# Changing a minibinder against ligand-binding protein SH3

Our target was ligand-binding protein SH3, from Gammaproteobacteria.

Target sequence: MWPNTTLPVKAKVLKPYQSAYPKPISFEVGEAVSLGEMDDEYPGWIRVTTADGNTGWAPLKYLVSSGPNDAIATTQYSAQELSAEAGESVELIKQLDGWAWCLDNEGRHGWLPSALLQPI

Starting binder: QEKKPSPSSIEEFMLRIILQIVEQLIENGEDEESFKRALENLAKNPVFQKGPVQYEDLVKIFEELYKEFLED

In silico complex, binder last:
């Protein structure tokens, strides 16, 4: 476990992961979004629709309510995921509610499930 | 009619959002450029465009709050 580890750190990918979302959502600070349902598997993640009509999962902590089904982003965010192979080394940049924002050896950034990562 | 917020209630709501954004930017260690981009995005948001608070006042409020958080 690594809750108090100073980030960024290196980590090993324990199992392969394939990204399932070919068109990830993103938003900037101050941007308006529409809200959907909370994620059942990962508490703290909520369905978001951006102004272009795209939808995806985003951290509730990055949003402030502006209405019953509306929010304003307080943090820049991209839902981009990495695909990774078992044994691959990545750099963990931040961790949030069961997911880690990582940098791979090809210079790509993206989310990976924290459970698949073991800090080295 | 029945649930339409008053002008003072809209102003309060806008200020609360501004405060939350400033707090988050400082917590995340964001620089002044990110602060300016956030303000520009808020100015384009329909809630803020049609509200009682003008863009110039938003700029002043953001700057005052940002200074206060840095000083504390």
């Amino acid at each position: 476990m690594w809750p108090n580890t100073t980030l960024p750190v290196k980590a090993k990918v324990l199992k392969p992961y394939q990204s399932a979302y070919p068109k990830p959502i993103s938003f900037e600070v101050g941007e308006a979004v529409s809200l959907g349902e909370m994620d059942d598997e990962y508490p703290g993640w909520i369905r978001v629709t951006t102004a272009d009509g795209n939808t995806g999962w985003a951290p509730l902590k990055y949003l402030v309510s502006s209405g019953p089904n509306d929010a304003i982003a307080t943090t820049q965010y991209s839902a981009q995921e990495l695909s990774a192979e078992a044994g691959e080394s990545v750099e963990l940049i931040k961790q949030l509610d069961g997911w880690a924002w990582c940098l791979d050896n090809e210079g790509r950034h993206g989310w990976l499930p924290s459970a698949l990562l073991q800090p080295i | 009619q029945e649930k339409k917020p008053s002008p003072s209630s809209i102003e309060e709501f806008m200020l609360r959002i501004i405060l939350q954004i400033v707090e988050q930017l400082i917590e995340n260690g964001e620089d002044e450029e990110s602060f300016k981009r956030a303000l520009e995005n808020l100015a384009k948001n329909p809630v803020f465009q049609k509200g009682p608070v003008q863009y110039e006042d938003l700029v002043k409020i953001f700057e005052e709050l940002y200074k206060e958080f840095l000083e504390d």

Every structure and every effect on binding described here was computed, not measured.

## Arg16 to Gly, Ile17 to Leu, Ala38 to Ser, Asn45 to Gln

Grafting these changes onto the starting binder loosened its predicted grip, so the start remained the running best. Binder Ile17 had rested against target Val64 and Ile72, and binder Ala38 against target Val29. The variant could not be placed reliably. Glycine may have destabilized the first helix, but we could not single out a cause.

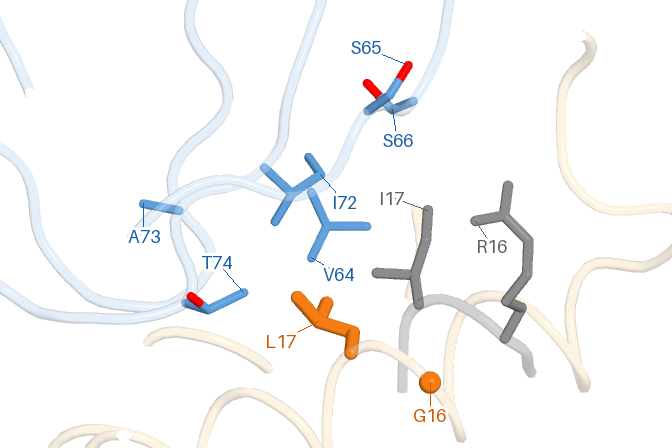
Ile17 to Leu and Arg16 to Gly near target Val64 and Ile72, with old side chains gray, new ones orange and target residues blue. These views use one predicted model apiece and draw its polar contacts as dashes; the description keeps to bonds found in a majority of the models.

## Phe13 to Trp, Ala38 to Glu, Asn45 to Asp

By the model's reckoning, this variant was a weaker binder than the running best. Binder Phe13 had leaned on target Ser66, and binder Asn45 had brushed target Gly30, Ala32 and Ile72. Now no convincing arrangement emerged, perhaps because two new carboxylates faced largely nonpolar surface.

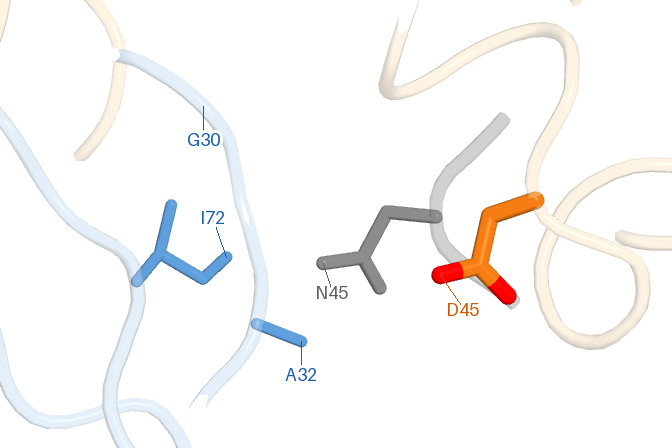
Asn45 to Asp, overlaid on the earlier pose, near target Gly30, Ala32 and Ile72.

## Phe13 to Met

Carrying Phe13 to Met, the binder was predicted to bind better, and it became the running best. Both side chains reached from the first helix to target Ser66. With the partner unchanged, we might infer that flexible methionine fitted this small residue better than a rigid ring did.

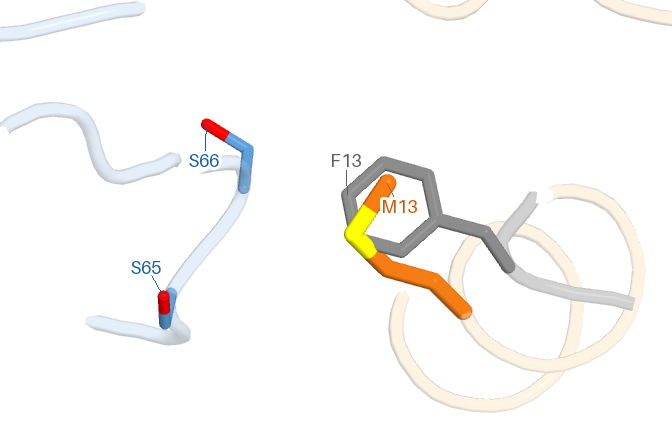
Phe13 to Met beside target Ser65 and Ser66.

## Asn28 to Arg, Arg37 to Glu, Ala38 to Pro, Phe48 to Trp

Adding these changes to the running best greatly loosened its modelled grip. Binder Ala38 had sat against target Val29, and binder Phe48 against target Ile72, but the variant had no dependable placement. Proline was a natural suspect: lacking a backbone amide hydrogen, it could have disrupted the second helix right at the interface.

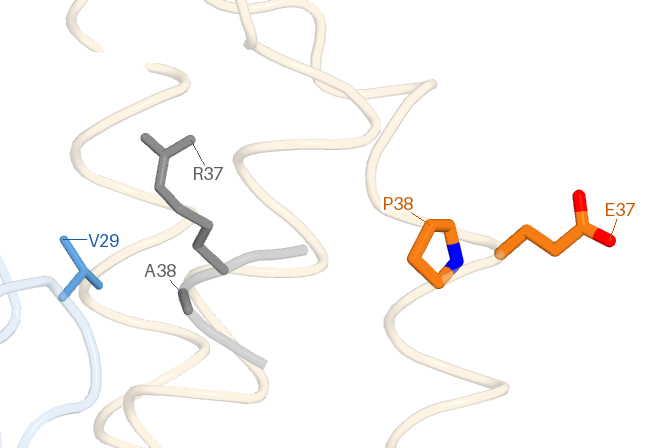
Ala38 to Pro and Arg37 to Glu, overlaid on the earlier pose, beside target Val29.

## Gln1 to Ser, Phe35 to Thr

The model judged this variant a weaker binder than the running best. Neither position held a steady target contact before or after, so the contacts offered no explanation. Possibly the phenylalanine, in the second helix, had supported the binder's own fold.

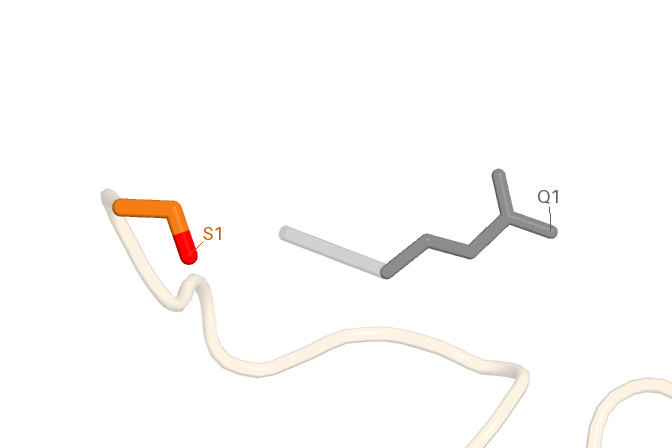
Gln1 to Ser, with the old binder overlaid on the new pose.

## Pro5 to Tyr, Ile17 to Val, Ser34 to Val

With these changes, the binder was predicted to bind about like the running best, which kept its place. Binder Val17, one carbon smaller than isoleucine, still met target Val64 and Ile72. Binder Tyr5 now grazed target Ser65, Gly67 and Pro68, and binder Val34 grazed target Val29, with no evident net benefit.

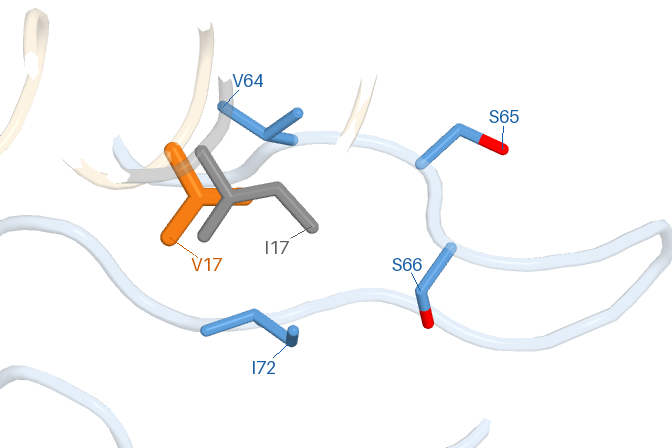
Ile17 to Val near target Val64 and Ile72.

## Ile17 to Asp, Ala38 to Leu, Asn41 to Leu, Leu42 to Thr

Grafting this set onto the running best sharply weakened its predicted grip and left its position uncertain. Binder Asn41 had hydrogen-bonded to the backbone of target Val29, something a leucine side chain cannot do. Binder Ile17 and Leu42 had both covered target Ile72, and their charged or polar replacements probably suited it poorly.

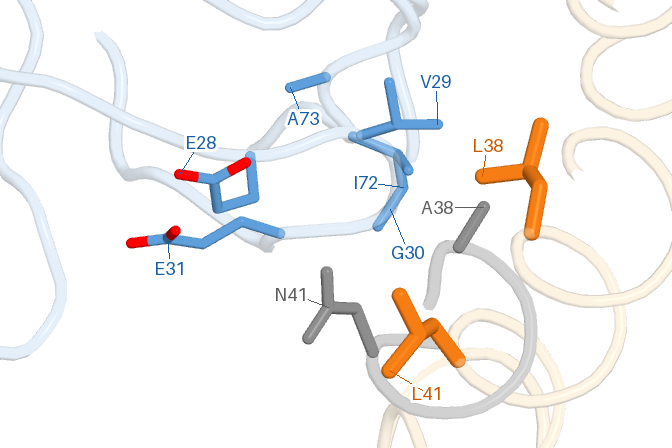
Asn41 to Leu and Ala38 to Leu near target Val29, Gly30 and Glu31.

## Ile21 to Met, Asn41 to Ser, Asn45 to Ser, Phe48 to Tyr

By the model's reckoning, this variant was about as good a binder as the running best, and it was not carried forward. The binder shifted, although its Met21 still met target Val29 and Thr74, and its Ser41 kept the hydrogen bond to target Val29. Binder position 45 moved from target Ile72 to Gly30, and binder Tyr48 lost steady contact.

Elsewhere, gains seemed to offset losses. For example, binder Gln20 gained a hydrogen bond to the backbone of target Lys61, while binder Leu25 and Leu42 let go of target Val29 and Ile72, respectively.

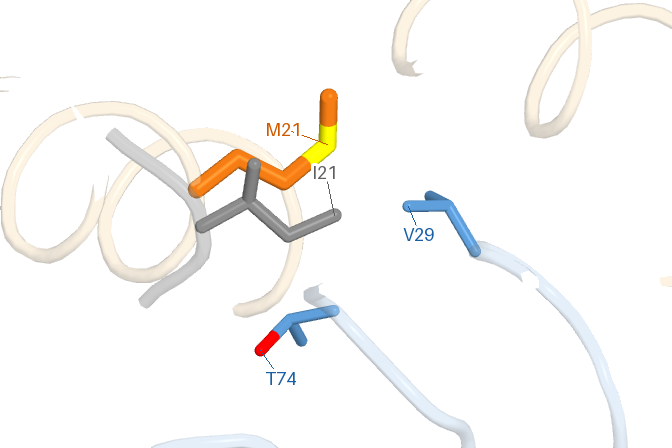
Ile21 to Met near target Val29 and Thr74, with the old binder overlaid on the new pose.

## Gln20 to Leu, Ile21 to Phe, Ala38 to Glu

Carrying these changes, the binder was expected to bind far worse than the running best. Binder Gln20 had touched target Val64 and Thr74, while binder Ile21 and Ala38 had shared target Val29. No reliable complex emerged. A ring and a carboxylate may together have crowded that valine.

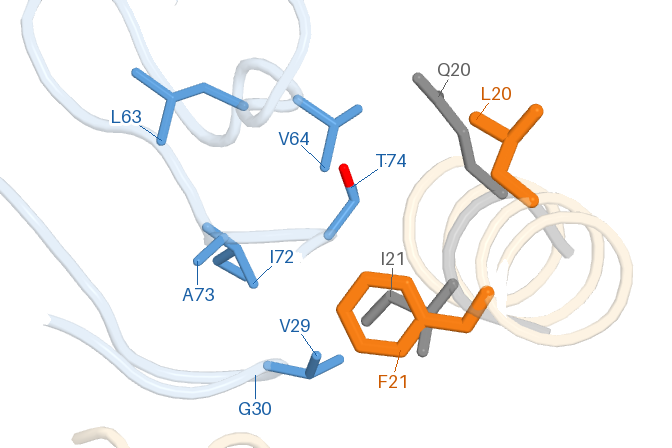
Gln20 to Leu and Ile21 to Phe, overlaid on the earlier pose, near target Val29, Val64 and Thr74.

## Gln1 to Ser, Ile17 to Val, Gln24 to Lys, Phe69 to Leu

Grafting these changes onto the running best improved its predicted grip, and all four were kept. Binder Val17 stayed on target Val64 and Ile72, and binder Lys24 on target Thr74. The other two positions made no steady contact, but the binder's unchanged Arg16 gained a hydrogen bond to the backbone of target Ser65. That bond may have helped, though no single change could take the credit.

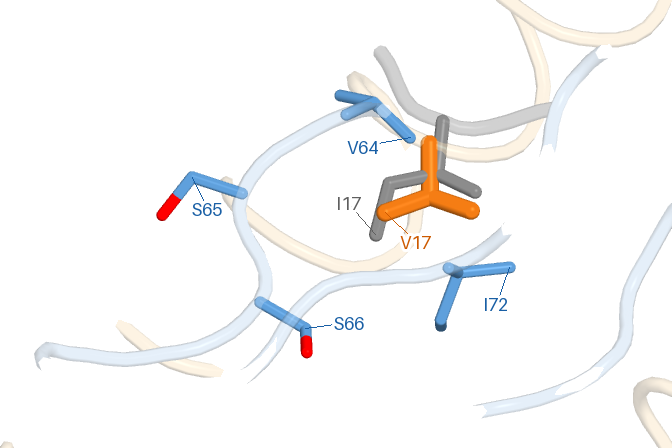
Ile17 to Val beside target Val64, Ser65 and Ile72.

## Gly51 to Leu

In the model's estimate, the Gly51 to Leu variant bound more weakly than the running best. Neither residue at this loop position steadily touched the target, so contacts did not explain the loss. Glycine allows backbone angles that leucine disfavors, and the loop may have needed them.

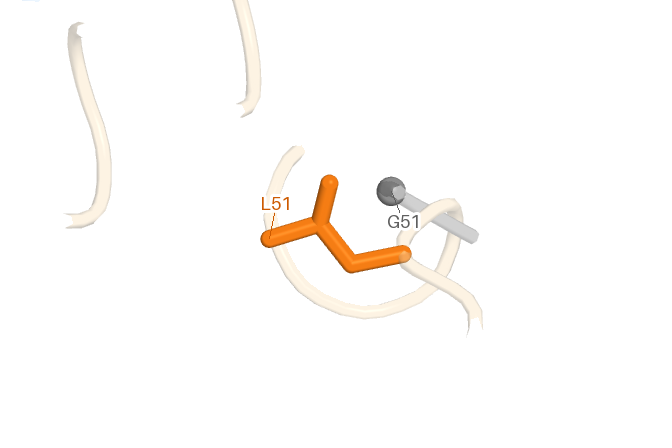
Gly51 to Leu, with no target residue close enough to draw.

## Ala38 to Phe

Bearing Ala38 to Phe, the binder was predicted to bind far worse than the running best. Alanine's methyl group had nestled against target Val29; with the ring, the binder found no credible placement. Here we saw this position changed alone, and the likely lesson was that the second helix approached the target too closely to admit a large side chain.

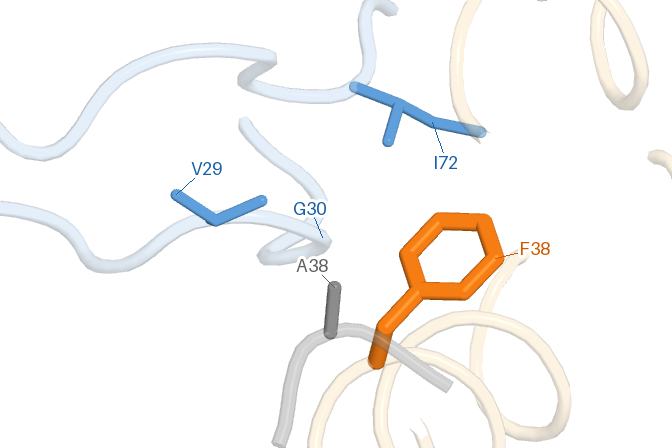
Ala38 to Phe near target Val29, Gly30 and Ile72.

## Val17 to Asp

Putting Val17 to Asp into the running best greatly loosened its computed grip. The valine had lain against target Val64 and Ile72, whereas the aspartate variant could not be positioned with confidence. Burying a charge against those hydrocarbon side chains would presumably have stripped away its water without offering a polar partner.

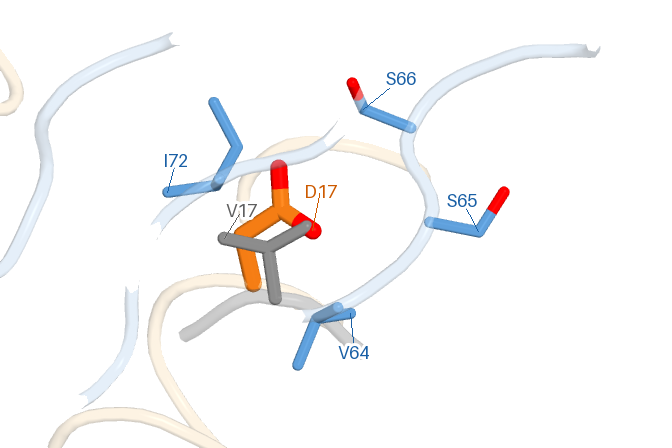
Val17 to Asp beside target Val64 and Ile72.

## Phe48 to Asn

By the model's reckoning, the Phe48 to Asn variant was a weaker binder than the running best. The ring had reached from the third helix to target Ile72, and the smaller, polar asparagine made no steady contact. Binder Arg16 also lost its hydrogen bond to target Ser65, suggesting that the effect spread beyond one position.

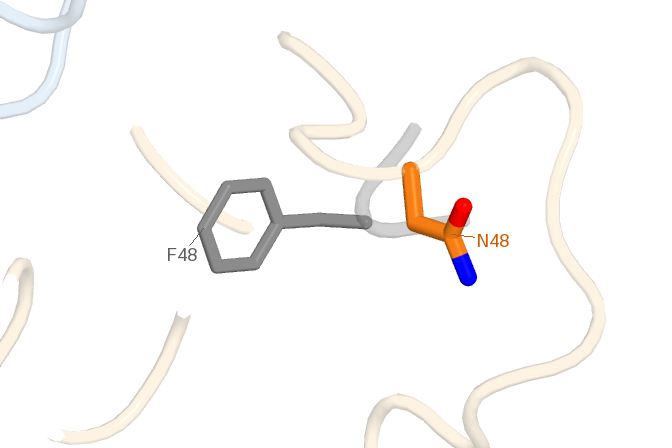
Phe48 to Asn, with the old binder overlaid on the new pose.

## Ile21 to Val, Asn45 to Thr

Carrying this pair, the binder was predicted to bind better, and it became the running best. Binder Val21 kept target Thr74 but gave up target Val29. In the binder's loop, Thr45 settled against target Ala32 and Ile72, which asparagine had only brushed. Threonine's methyl group plausibly suited that nonpolar patch, although neither change was tried alone.

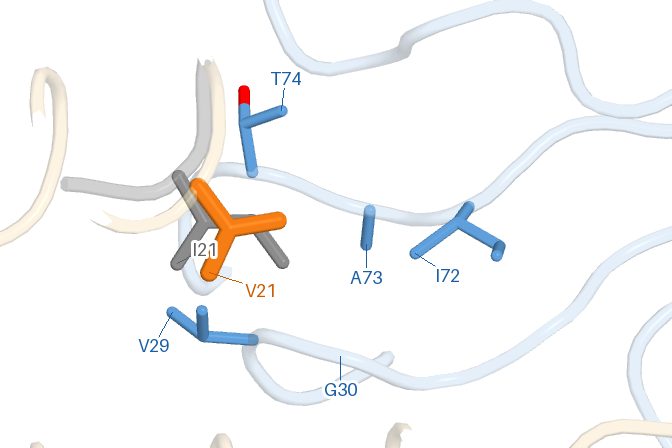
Ile21 to Val near target Val29 and Thr74.

## Met13 to Leu, Ala38 to Met

Grafting this pair onto the running best severely loosened its modelled grip. Binder Met13 had met target Ser66, and binder Ala38 target Val29; afterwards, no trustworthy arrangement remained. Extra bulk at position 38 seemed the likelier cause, given the phenylalanine result there, but the leucine may have contributed.

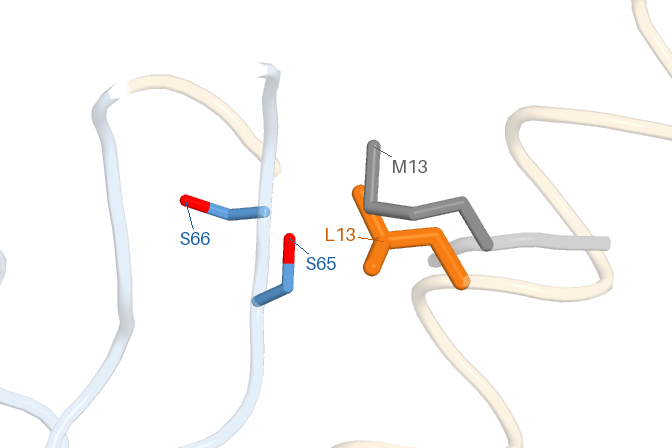
Met13 to Leu beside target Ser65 and Ser66.

## Gln20 to Leu, Asn41 to Asp, Leu42 to Ser

The model rated this variant a far weaker binder than the running best and could not place it reliably. Binder Asn41 had hydrogen-bonded to the backbone of target Val29, and aspartate lacks asparagine's side-chain donor. Serine probably could not cover target Gly30 and Ile72 as binder Leu42 had. The change at binder Gln20, against target Val64, could also have mattered.

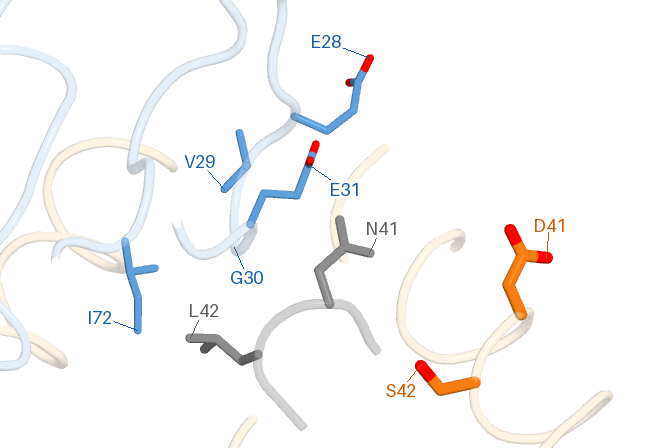
Asn41 to Asp and Leu42 to Ser, overlaid on the earlier pose, near target Val29, Gly30 and Ile72.

## Gln20 to Glu, Val47 to Leu, Ile61 to Met

With these changes, the binder was predicted to bind better, and it took over as the running best. Binder Glu20 still rested on target Val64, binder Leu47 still only skimmed target Ser66 and Ile72, and binder Met61 remained without steady contact. The contacts therefore left this gain unexplained.

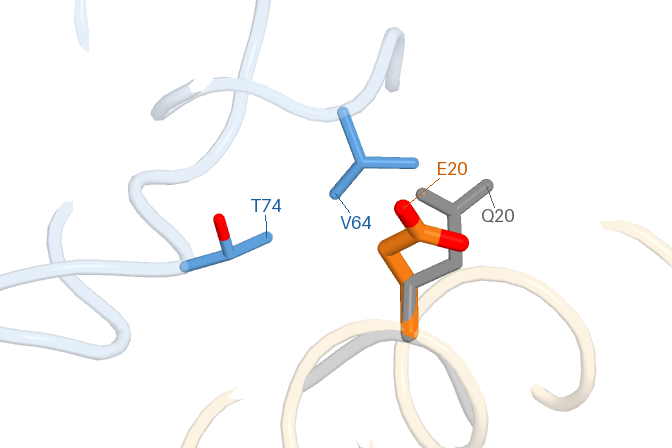
Gln20 to Glu near target Val64 and Thr74.

## Glu2 to Leu, Ser8 to Lys

Grafting this pair onto the running best left its predicted grip essentially unchanged, and neither change was kept. Both positions lay near the binder's amino terminus, with no steady target contact before or after.

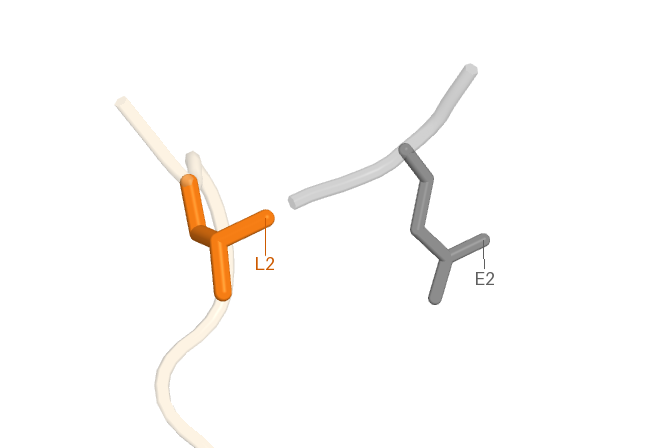
Glu2 to Leu, with the old binder overlaid on the new pose.

## The final design and what the predictions favored

The overall best was the design that added Gln20 to Glu, Val47 to Leu and Ile61 to Met. It inherited Ser1, Met13, Val17, Val21, Lys24, Thr45 and Leu69 from earlier changes. It was predicted to bind far better than the start, with moderate confidence in the modelled interface.

Final binder: SEKKPSPSSIEEMMLRVILEVVEKLIENGEDEESFKRALENLAKTPLFQKGPVQYEDLVKMFEELYKELLED

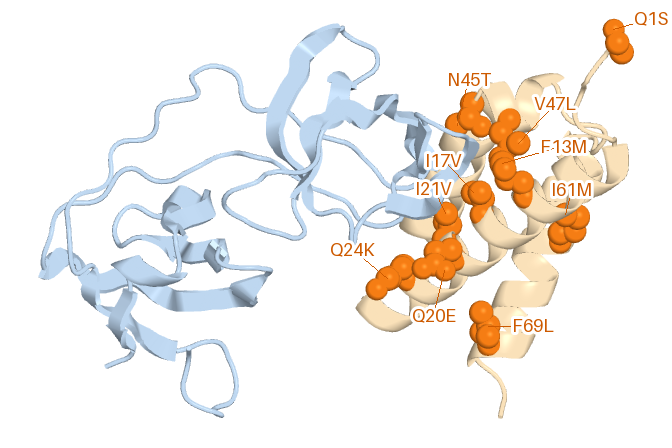
The final complex, with the target pale blue, the binder pale orange and side chains that differ from the start as orange spheres.

So what did this target want? The predictions favored compact, mostly nonpolar side chains against target Val29, Val64, Ile72 and Thr74. On the binder's first helix, that meant Val17 against target Val64 and Ile72, binder Val21 against target Thr74, and binder Leu25 against target Val29. Flexible binder Met13 was preferred to phenylalanine beside target Ser66. Long charged side chains were accommodated at binder positions 20 and 24, against target Val64 and Thr74, respectively.

On the second helix, the predictions favored tiny binder Ala38 against target Val29, a neutral hydrogen-bonding residue at binder position 41 for that valine's backbone, and binder Leu42 over target Gly30 and Ile72. Binder Thr45 extended the coverage to target Ala32. Keeping binder Phe48 and Gly51 was also favored, although neither was among the final interface contacts.

The clearest things to avoid were bulk at binder position 38 and a negative charge at position 17, each of which alone caused a large predicted loss. Polar replacements for binder Leu42 also looked unfavorable, though we saw them only alongside other changes.